Engineer: The target is the head-tail adaptor protein from Vibrionaceae: MARRIITAKRAVNIMQNCTVNLYIDGGVEKDGRWQSERTLIGENVGATKQRAKASQIARFERGGERKEGWSRLFLDSEPSQAPDWVETGGEMYKVYDVDFRPSRVYFAIIMAREL

The starting minibinder is: SEDEEIKAMIKTQRNMNESELKKYVKKMRKDKGLDDDEIENVAFIVSMVNGVEPDEILSEVMKD

Folding the sequences together gives this model.
């Protein structure tokens, strides 16, 4: 009897519902002054975006300032490094946590919309 | 096809709570004779589909 095992890669591809751009924080010296900027490290990366559960975000909502659009994001592929920002749907999200397990094609991000 | 099987699995899981998902993964392990690597793969897929932490699924499924 042939054993049929669902592959993680195909499951990730089937679940994909968006593409994202990934950025890291950085800066450049311009005219003798340090300027903050974001560096693109991934463009049009396939991803699955879903609403984050309250249990997943509780530790990040300390301090009285609420964030909107809390999301759990799964990347289809391993990024070159952990992103600081995710852009999708015309909106920018700040990354609060990553859990990357390449052997399982599991690249999870917790993020919230930056207003 | 494998794609149709994945879609059916996703649809089946969407009505399950966490306890039911754990039982589902345990049953699949037994019914298909899955080894530890194969069941970990399934647990991560279940996590992605249902928004459950993979370690929550694995800790229960790996008990004997």
């Amino acid at each position: 009897m042939a054993r049929r095992i669902i592959t993680a890669k195909r499951a990730v591809n089937i679940m994909q519902n968006c593409t994202v751009n990934l950025y890291i924080d950085g800066g450049v010296e311009k005219d003798g002054r340090w300027q903050s900027e974001r560096t693109l490290i991934g463009e049009n990366v396939g991803a699955t975006k879903q609403r984050a559960k309250a249990s997943q975000i509780a530790r990040f909502e300390r301090g009285g300032e609420r964030k909107e659009g809390w999301s759990r994001l799964f990347l289809d592929s391993e990024p070159s490094q952990a992103p600081d920002w995710v852009e999708t749907g015309g909106e920018m999200y700040k990354v609060y946590d990553v859990d990357f397990r390449p052997s399982r094609v599991y690249f999870a991000i917790i993020m919230a919309r930056e207003l | 096809s494998e794609d149709e099987e994945i879609k059916a699995m996703i649809k089946t899981q969407r009505n399950m709570n966490e306890s039911e998902l754990k039982k589902y993964v345990k049953k699949m392990r037994k019914d298909k004779g899955l080894d530890d690597d194969e069941i970990e793969n399934v647990a991560f897929i279940v996590s992605m589909v249902n928004g459950v932490e993979p370690d929550e699924i694995l800790s229960e499924v790996m008990k004997d």

Analyst: Every structure and effect on binding here is a computed prediction, not a measurement.

Engineer: What does K to R at position 32 of the binder do?

Analyst: No change in affinity is expected, so the starting design stays. In helix 2, K32 only grazes the target's R3 and R4, and arginine only grazes its I6. Both are positive and peripheral.

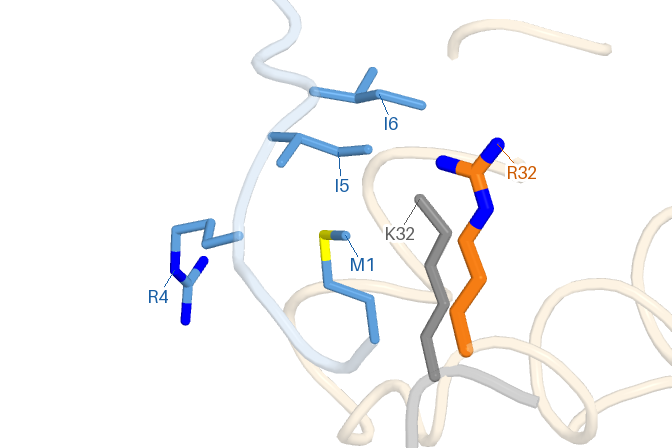
K to R at position 32 near target M1, R4, I5 and I6, with the old side chain gray, the new one orange and target residues blue. Dashes in these pictures mark polar contacts in a single prediction; the text follows the consensus of the predictions, so the two can differ.

Engineer: And E to Q at position 2, E to V at position 5 and P to V at position 54?

Analyst: The variant scores about level and is not kept. Position 2 loses hydrogen bonds to target T7 and a salt bridge to R10, but packs against I5 and R10. Position 5 trades a salt bridge with target R4 for packing on I6, while 54 loosens from target Y106. Losses and gains may offset each other.

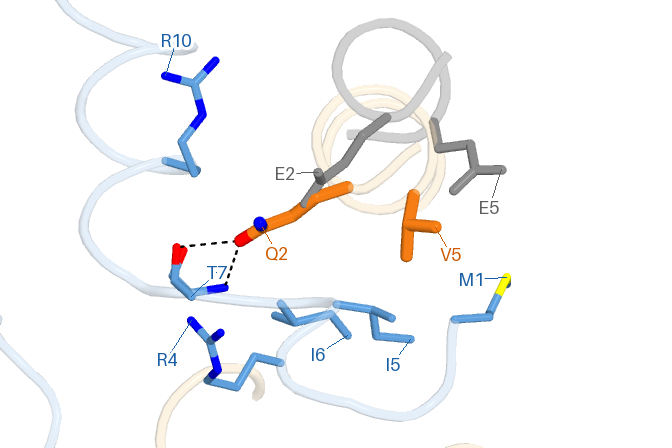
E to Q at position 2 and E to V at position 5, with target R4, I5, I6, T7 and R10.

Engineer: What about P to Q at position 54 alone?

Analyst: It is expected to neither help nor hurt, and is set aside. In helix 4, proline rests against target Y106, whereas glutamine hydrogen-bonds to it, apparently an even exchange.

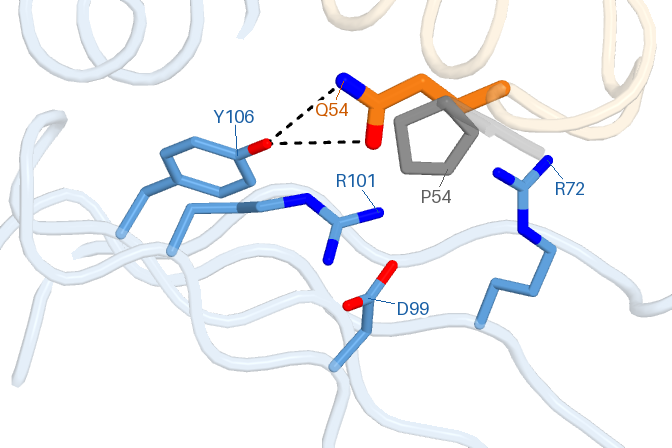
P to Q at position 54, with target R72, D99, R101 and Y106.

Engineer: How does M to W at position 48 fare?

Analyst: It is inferior by the score and is dropped. From helix 3, methionine nestles against the target's V12, M15, F74 and Y106. The tryptophan variant has no reliable placement, so I can only infer that a large, rigid ring fits this hydrophobic patch poorly.

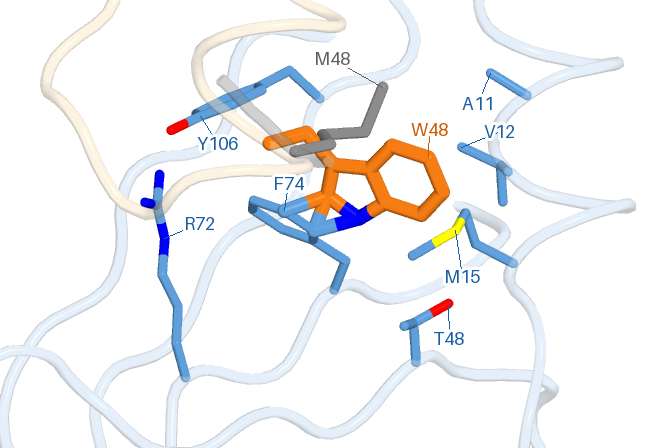
M to W at position 48, with target V12, M15, F74 and Y106.

Engineer: And E to D at position 38?

Analyst: Predicted affinity holds steady, and we keep E38. The shorter acid in helix 3 loses the salt bridge to target R3 and merely brushes R3 through I6, suggesting that the bridge is dispensable.

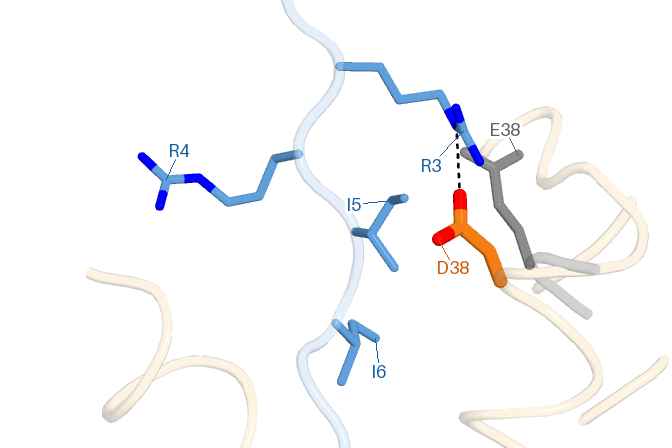
E to D at position 38, with target R3, R4, I5 and I6.

Engineer: What happens with D to E at position 55?

Analyst: The score is essentially unchanged, so the start remains the best design so far. Either acid reaches from helix 4 to form a salt bridge with target R101.

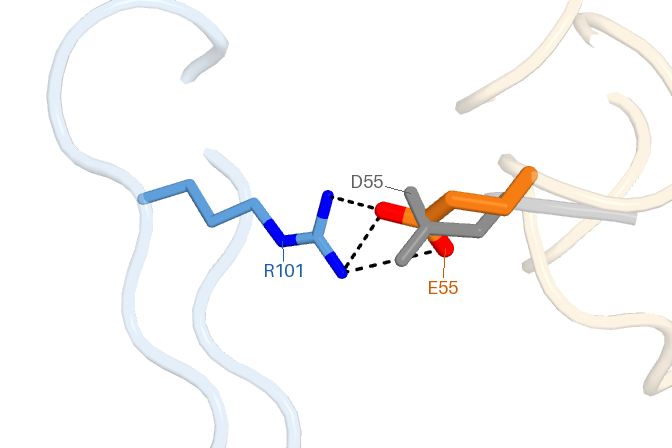
D to E at position 55, with target R101.

Engineer: Take D to L at position 3, I to Y at position 45 and G to Q at position 51.

Analyst: Together they are expected to hurt, and none is kept. Leucine still touches target I14 but cannot replace the salt bridge to R10. The bulkier tyrosine keeps target I6 and A11 but loses A8. Glutamine, in a loop, gains packing on target Q50 and K53 and a hydrogen bond to the R51 backbone. Which edit costs most is unresolved.

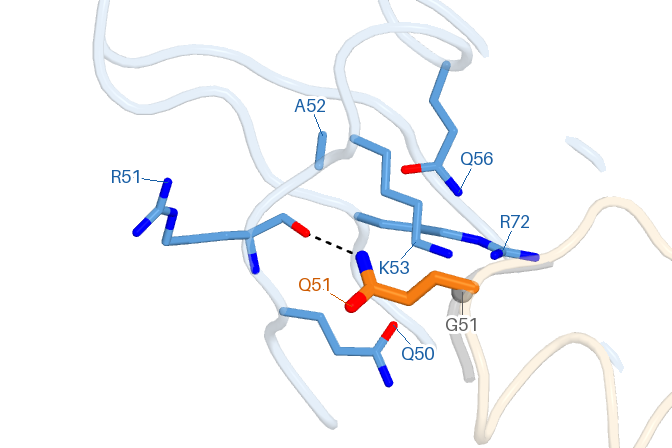
G to Q at position 51, with target Q50, R51, K53 and Q56.

Engineer: How about L to A at position 21 with F to L at position 44?

Analyst: This variant is superior by the score and becomes the best design so far. Position 21, in helix 2, has no lasting target contact either way. In helix 3, leucine keeps phenylalanine's contacts with target R101, R104 and Y106 and adds A8. The smaller side chain may seat better, though neither edit is isolated.

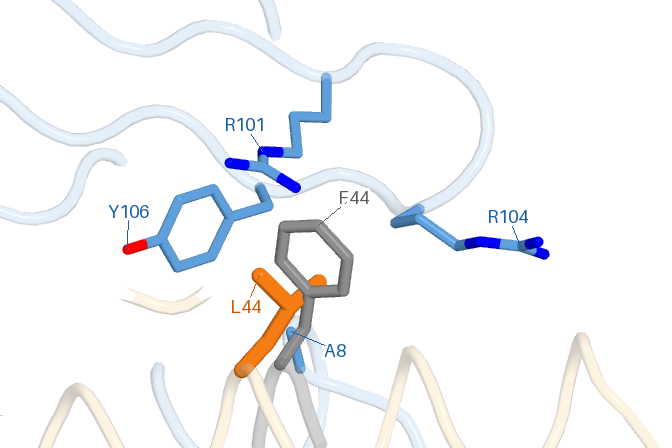
F to L at position 44, with target A8, R101, R104 and Y106.

Engineer: On that design, what does S to W at position 47 do?

Analyst: It is expected to reduce affinity, so serine stays. S47, in helix 3, hydrogen-bonds to target R72 through both side chain and backbone. Tryptophan gives that up to lie against target D99, Y106 and A108, apparently poor compensation.

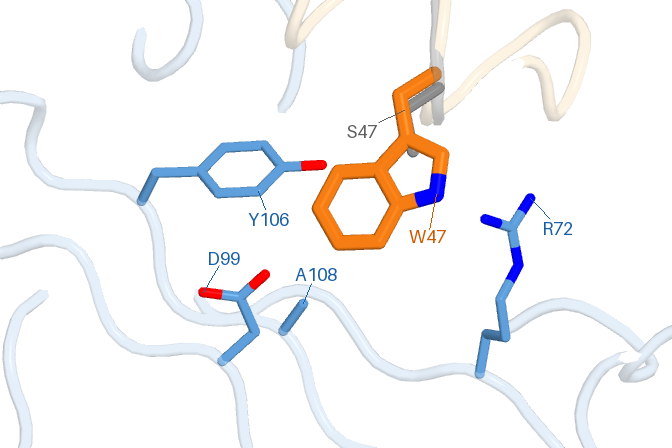
S to W at position 47, with target R72, D99, Y106 and A108.

Engineer: And M to Q at position 48?

Analyst: That edit is expected to hurt and is discarded. Glutamine retains the backbone hydrogen bond to target Q50 and packing on F74 and Y106, but loses A8 and V12. A polar amide probably suits this greasy patch less well than methionine.

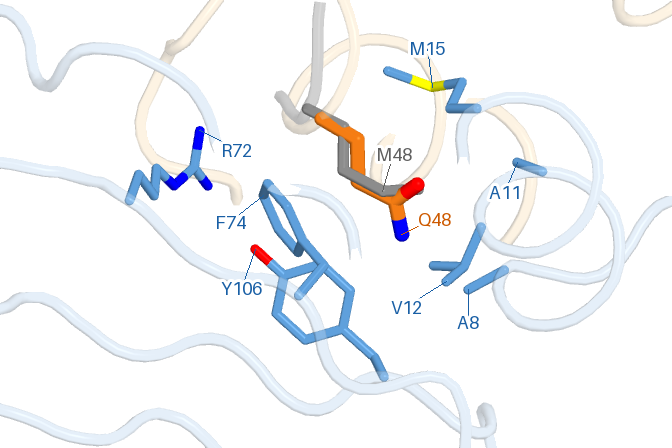
M to Q at position 48, with target A8, V12, F74 and Y106.

Engineer: What about E to Y at position 53?

Analyst: No real difference is predicted, and E53 stays. Tyrosine removes a negative charge near target D99, packs against Q56 and hydrogen-bonds to its backbone. These look like favorable changes for this loop, so the contacts don't explain the tie.

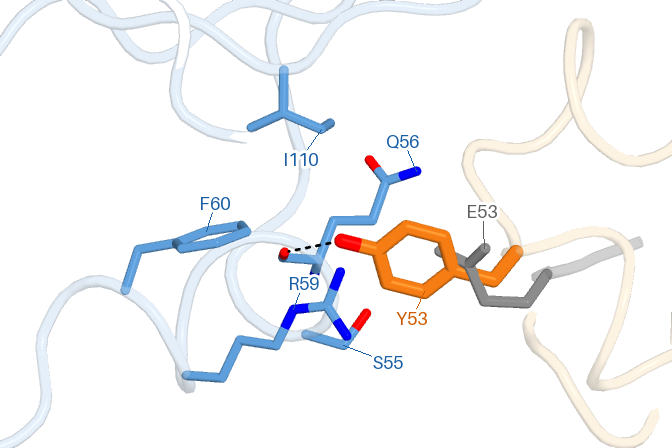
E to Y at position 53, with target S55, Q56, R59 and F60.

Engineer: How does M to I at position 9 compare?

Analyst: It is expected to enhance affinity and joins the best design so far. Both residues only skim target I6 from helix 1, so direct contact doesn't explain it. Binder E2 gains packing on target I6, and binder V49 on target M15, perhaps reflecting a subtle repositioning.

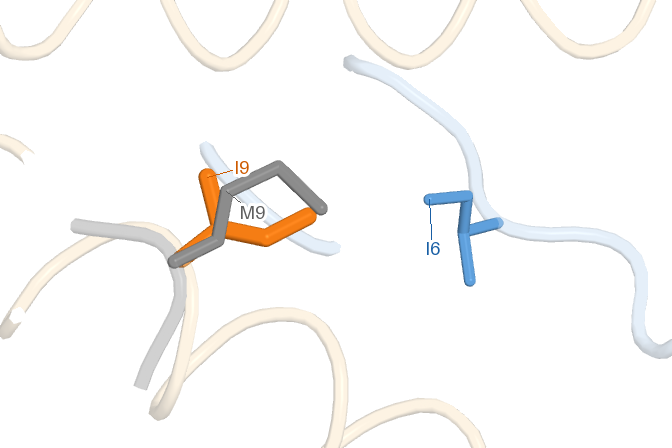
M to I at position 9, with target I6.

Engineer: And E to D at position 18?

Analyst: The variant is level by the score and is not adopted. Glutamate in helix 2 hardly reaches target K53, while aspartate forms a salt bridge with it. Such peripheral pairs often add little, because water competes for both charges.

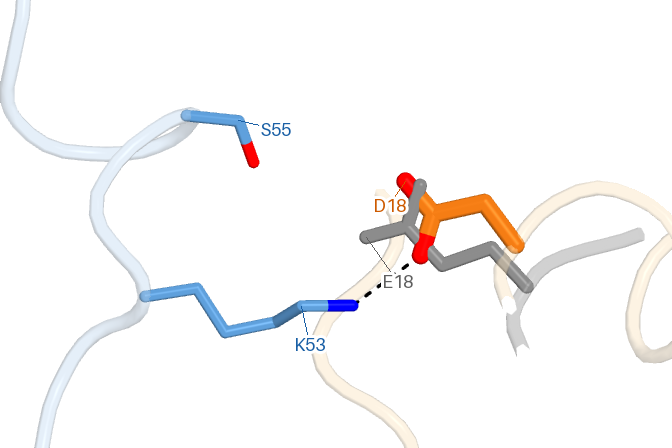
E to D at position 18, with target K53 and S55.

Engineer: What does N to E at position 41 do?

Analyst: It is expected to help, and we carry it forward. Asparagine in helix 3 hydrogen-bonds to the backbone of target I6. Glutamate instead bonds to the A8 backbone, packs against T7 and R104, and forms a salt bridge with R104. Its reach and charge seem well matched to this basic region.

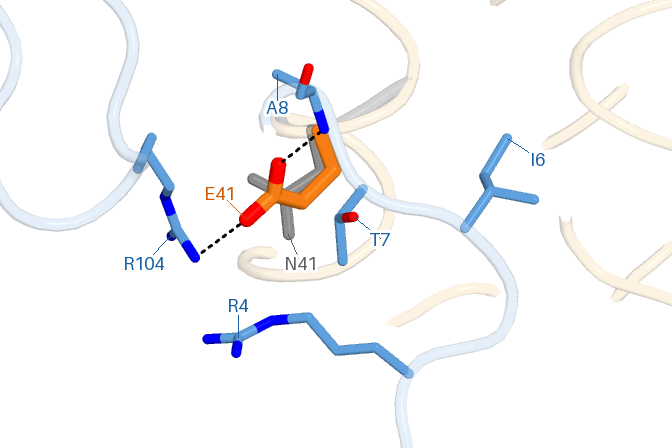
N to E at position 41, with target I6, T7, A8 and R104.

Engineer: Consider E to R at position 2, I to T at position 6 and N to G at position 15.

Analyst: The combination is superior by the score, making it the best design so far. In helix 1, threonine keeps isoleucine's packing on target R10, A11 and I14, loses I6 and adds a hydrogen bond to the I5 backbone. Binder I10 also settles against target A11 and I14. Arginine loses the hydrogen bonds to target T7 and puts a like charge beside R10, while position 15 stays off the interface. Threonine is a plausible contributor, but the credit can't be divided.

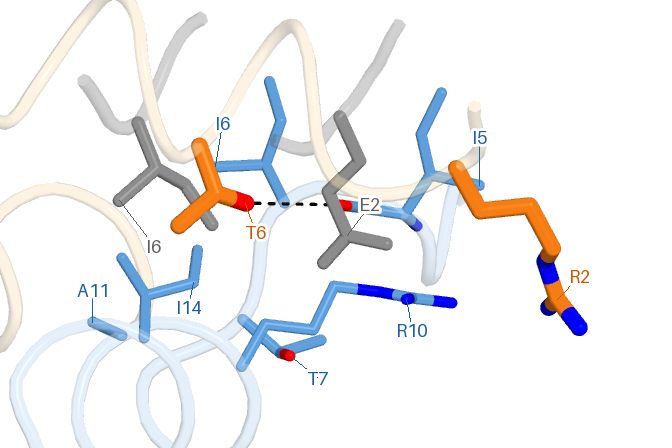
I to T at position 6 and E to R at position 2, with target I5, T7, R10, A11 and I14.

Engineer: What about L to F at position 44 with P to K at position 54?

Analyst: The pair is expected to reduce affinity sharply and is dropped. Phenylalanine leaves target R101 and R104 for V12 and F74. Lysine forms a salt bridge with target D99 and a hydrogen bond with Y106, but brings positive charge beside R101, where proline packed. Either the shifted ring or the repulsion could be responsible.

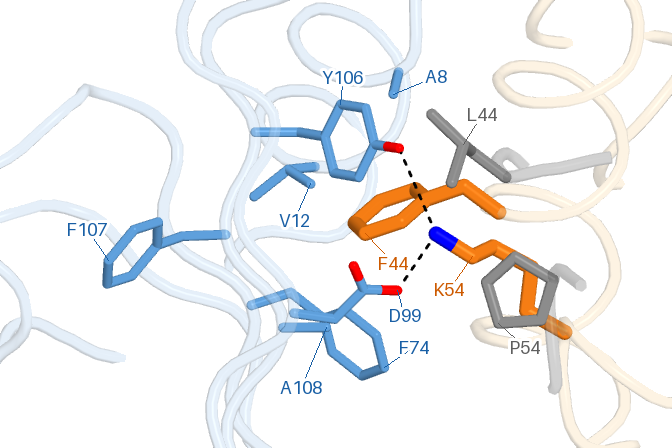
L to F at position 44 and P to K at position 54, with target A8, V12, F74, D99 and Y106.

Engineer: And E to I at position 41, G to P at position 51 and D to Q at position 55?

Analyst: This variant is far inferior by the score, so none is kept. In the best design so far, E41 pairs with both R4 and R104 of the target and bonds to its A8 backbone. Isoleucine only packs against I6 and T7. Proline trades a backbone hydrogen bond with target Q56 for packing on K53, and glutamine loses the salt bridge to target R101. Removing acids opposite these arginines probably contributes.

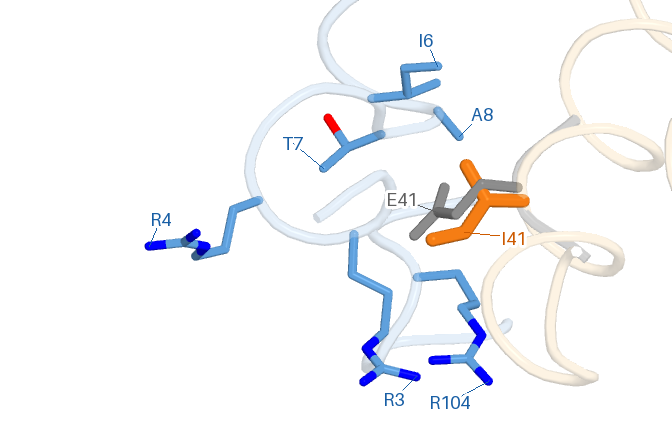
E to I at position 41, with target R4, I6, T7, A8 and R104.

Engineer: How about T to I at position 6 with E to V at position 41?

Analyst: They are expected to hurt, and both are rejected. Isoleucine keeps the packing but loses the hydrogen bond to target I5. Valine lies against target I5, I6 and T7 without glutamate's salt bridges or hydrogen bond. Binder D35 and D37 pair with target R4 instead, apparently without making up the loss.

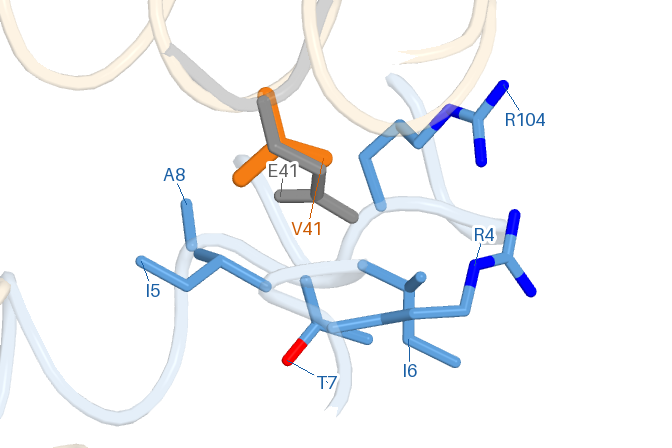
E to V at position 41, with target R4, I5, I6, T7, A8 and R104.

Engineer: Which design comes out best overall?

Analyst: The one carrying R2, T6, I9, G15, A21, E41 and L44. It is far superior to the start by the score, with a confidently predicted interface: SRDEETKAIIKTQRGMNESEAKKYVKKMRKDKGLDDDEIEEVALIVSMVNGVEPDEILSEVMKD

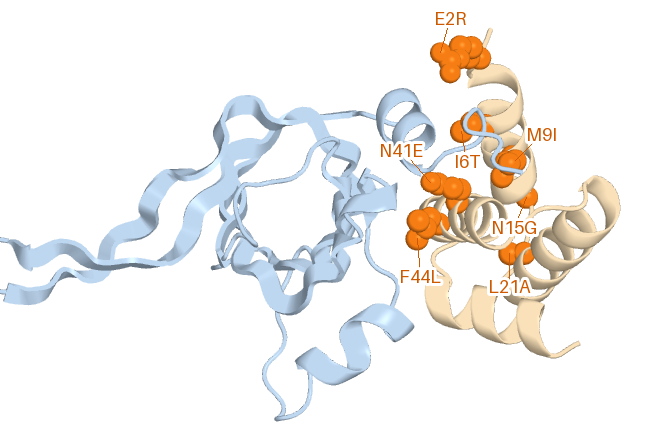
The final complex, with the target pale blue, the binder pale orange and side chains that differ from the start as orange spheres.

Engineer: So what does this target want from a binder?

Analyst: The predictions favor a hydrophobic center bordered by acids, mostly on helix 3. Binder M48 supplies a flexible nonpolar chain for target V12, F74 and Y106, flanked by L44 and I45, while a small, polar S47 bonds to target R72. Glutamate at 41 engages target R4, R104 and the A8 backbone, with binder D37, E40 and D55 also pairing with R104 or R101. In helix 1, isoleucine is favored at 9, and T6 and I10 cover target A11 and I14, though the support for T6, like that for L44, comes from combined edits.

The predictions argue against tryptophan at 47 or 48 and glutamine at 48. More tentatively, they disfavor hydrophobic residues at 41 and the pairing of phenylalanine at 44 with lysine at 54. The substitutions tried at 18, 32, 38 and 53 make little predicted difference, even when they add contacts.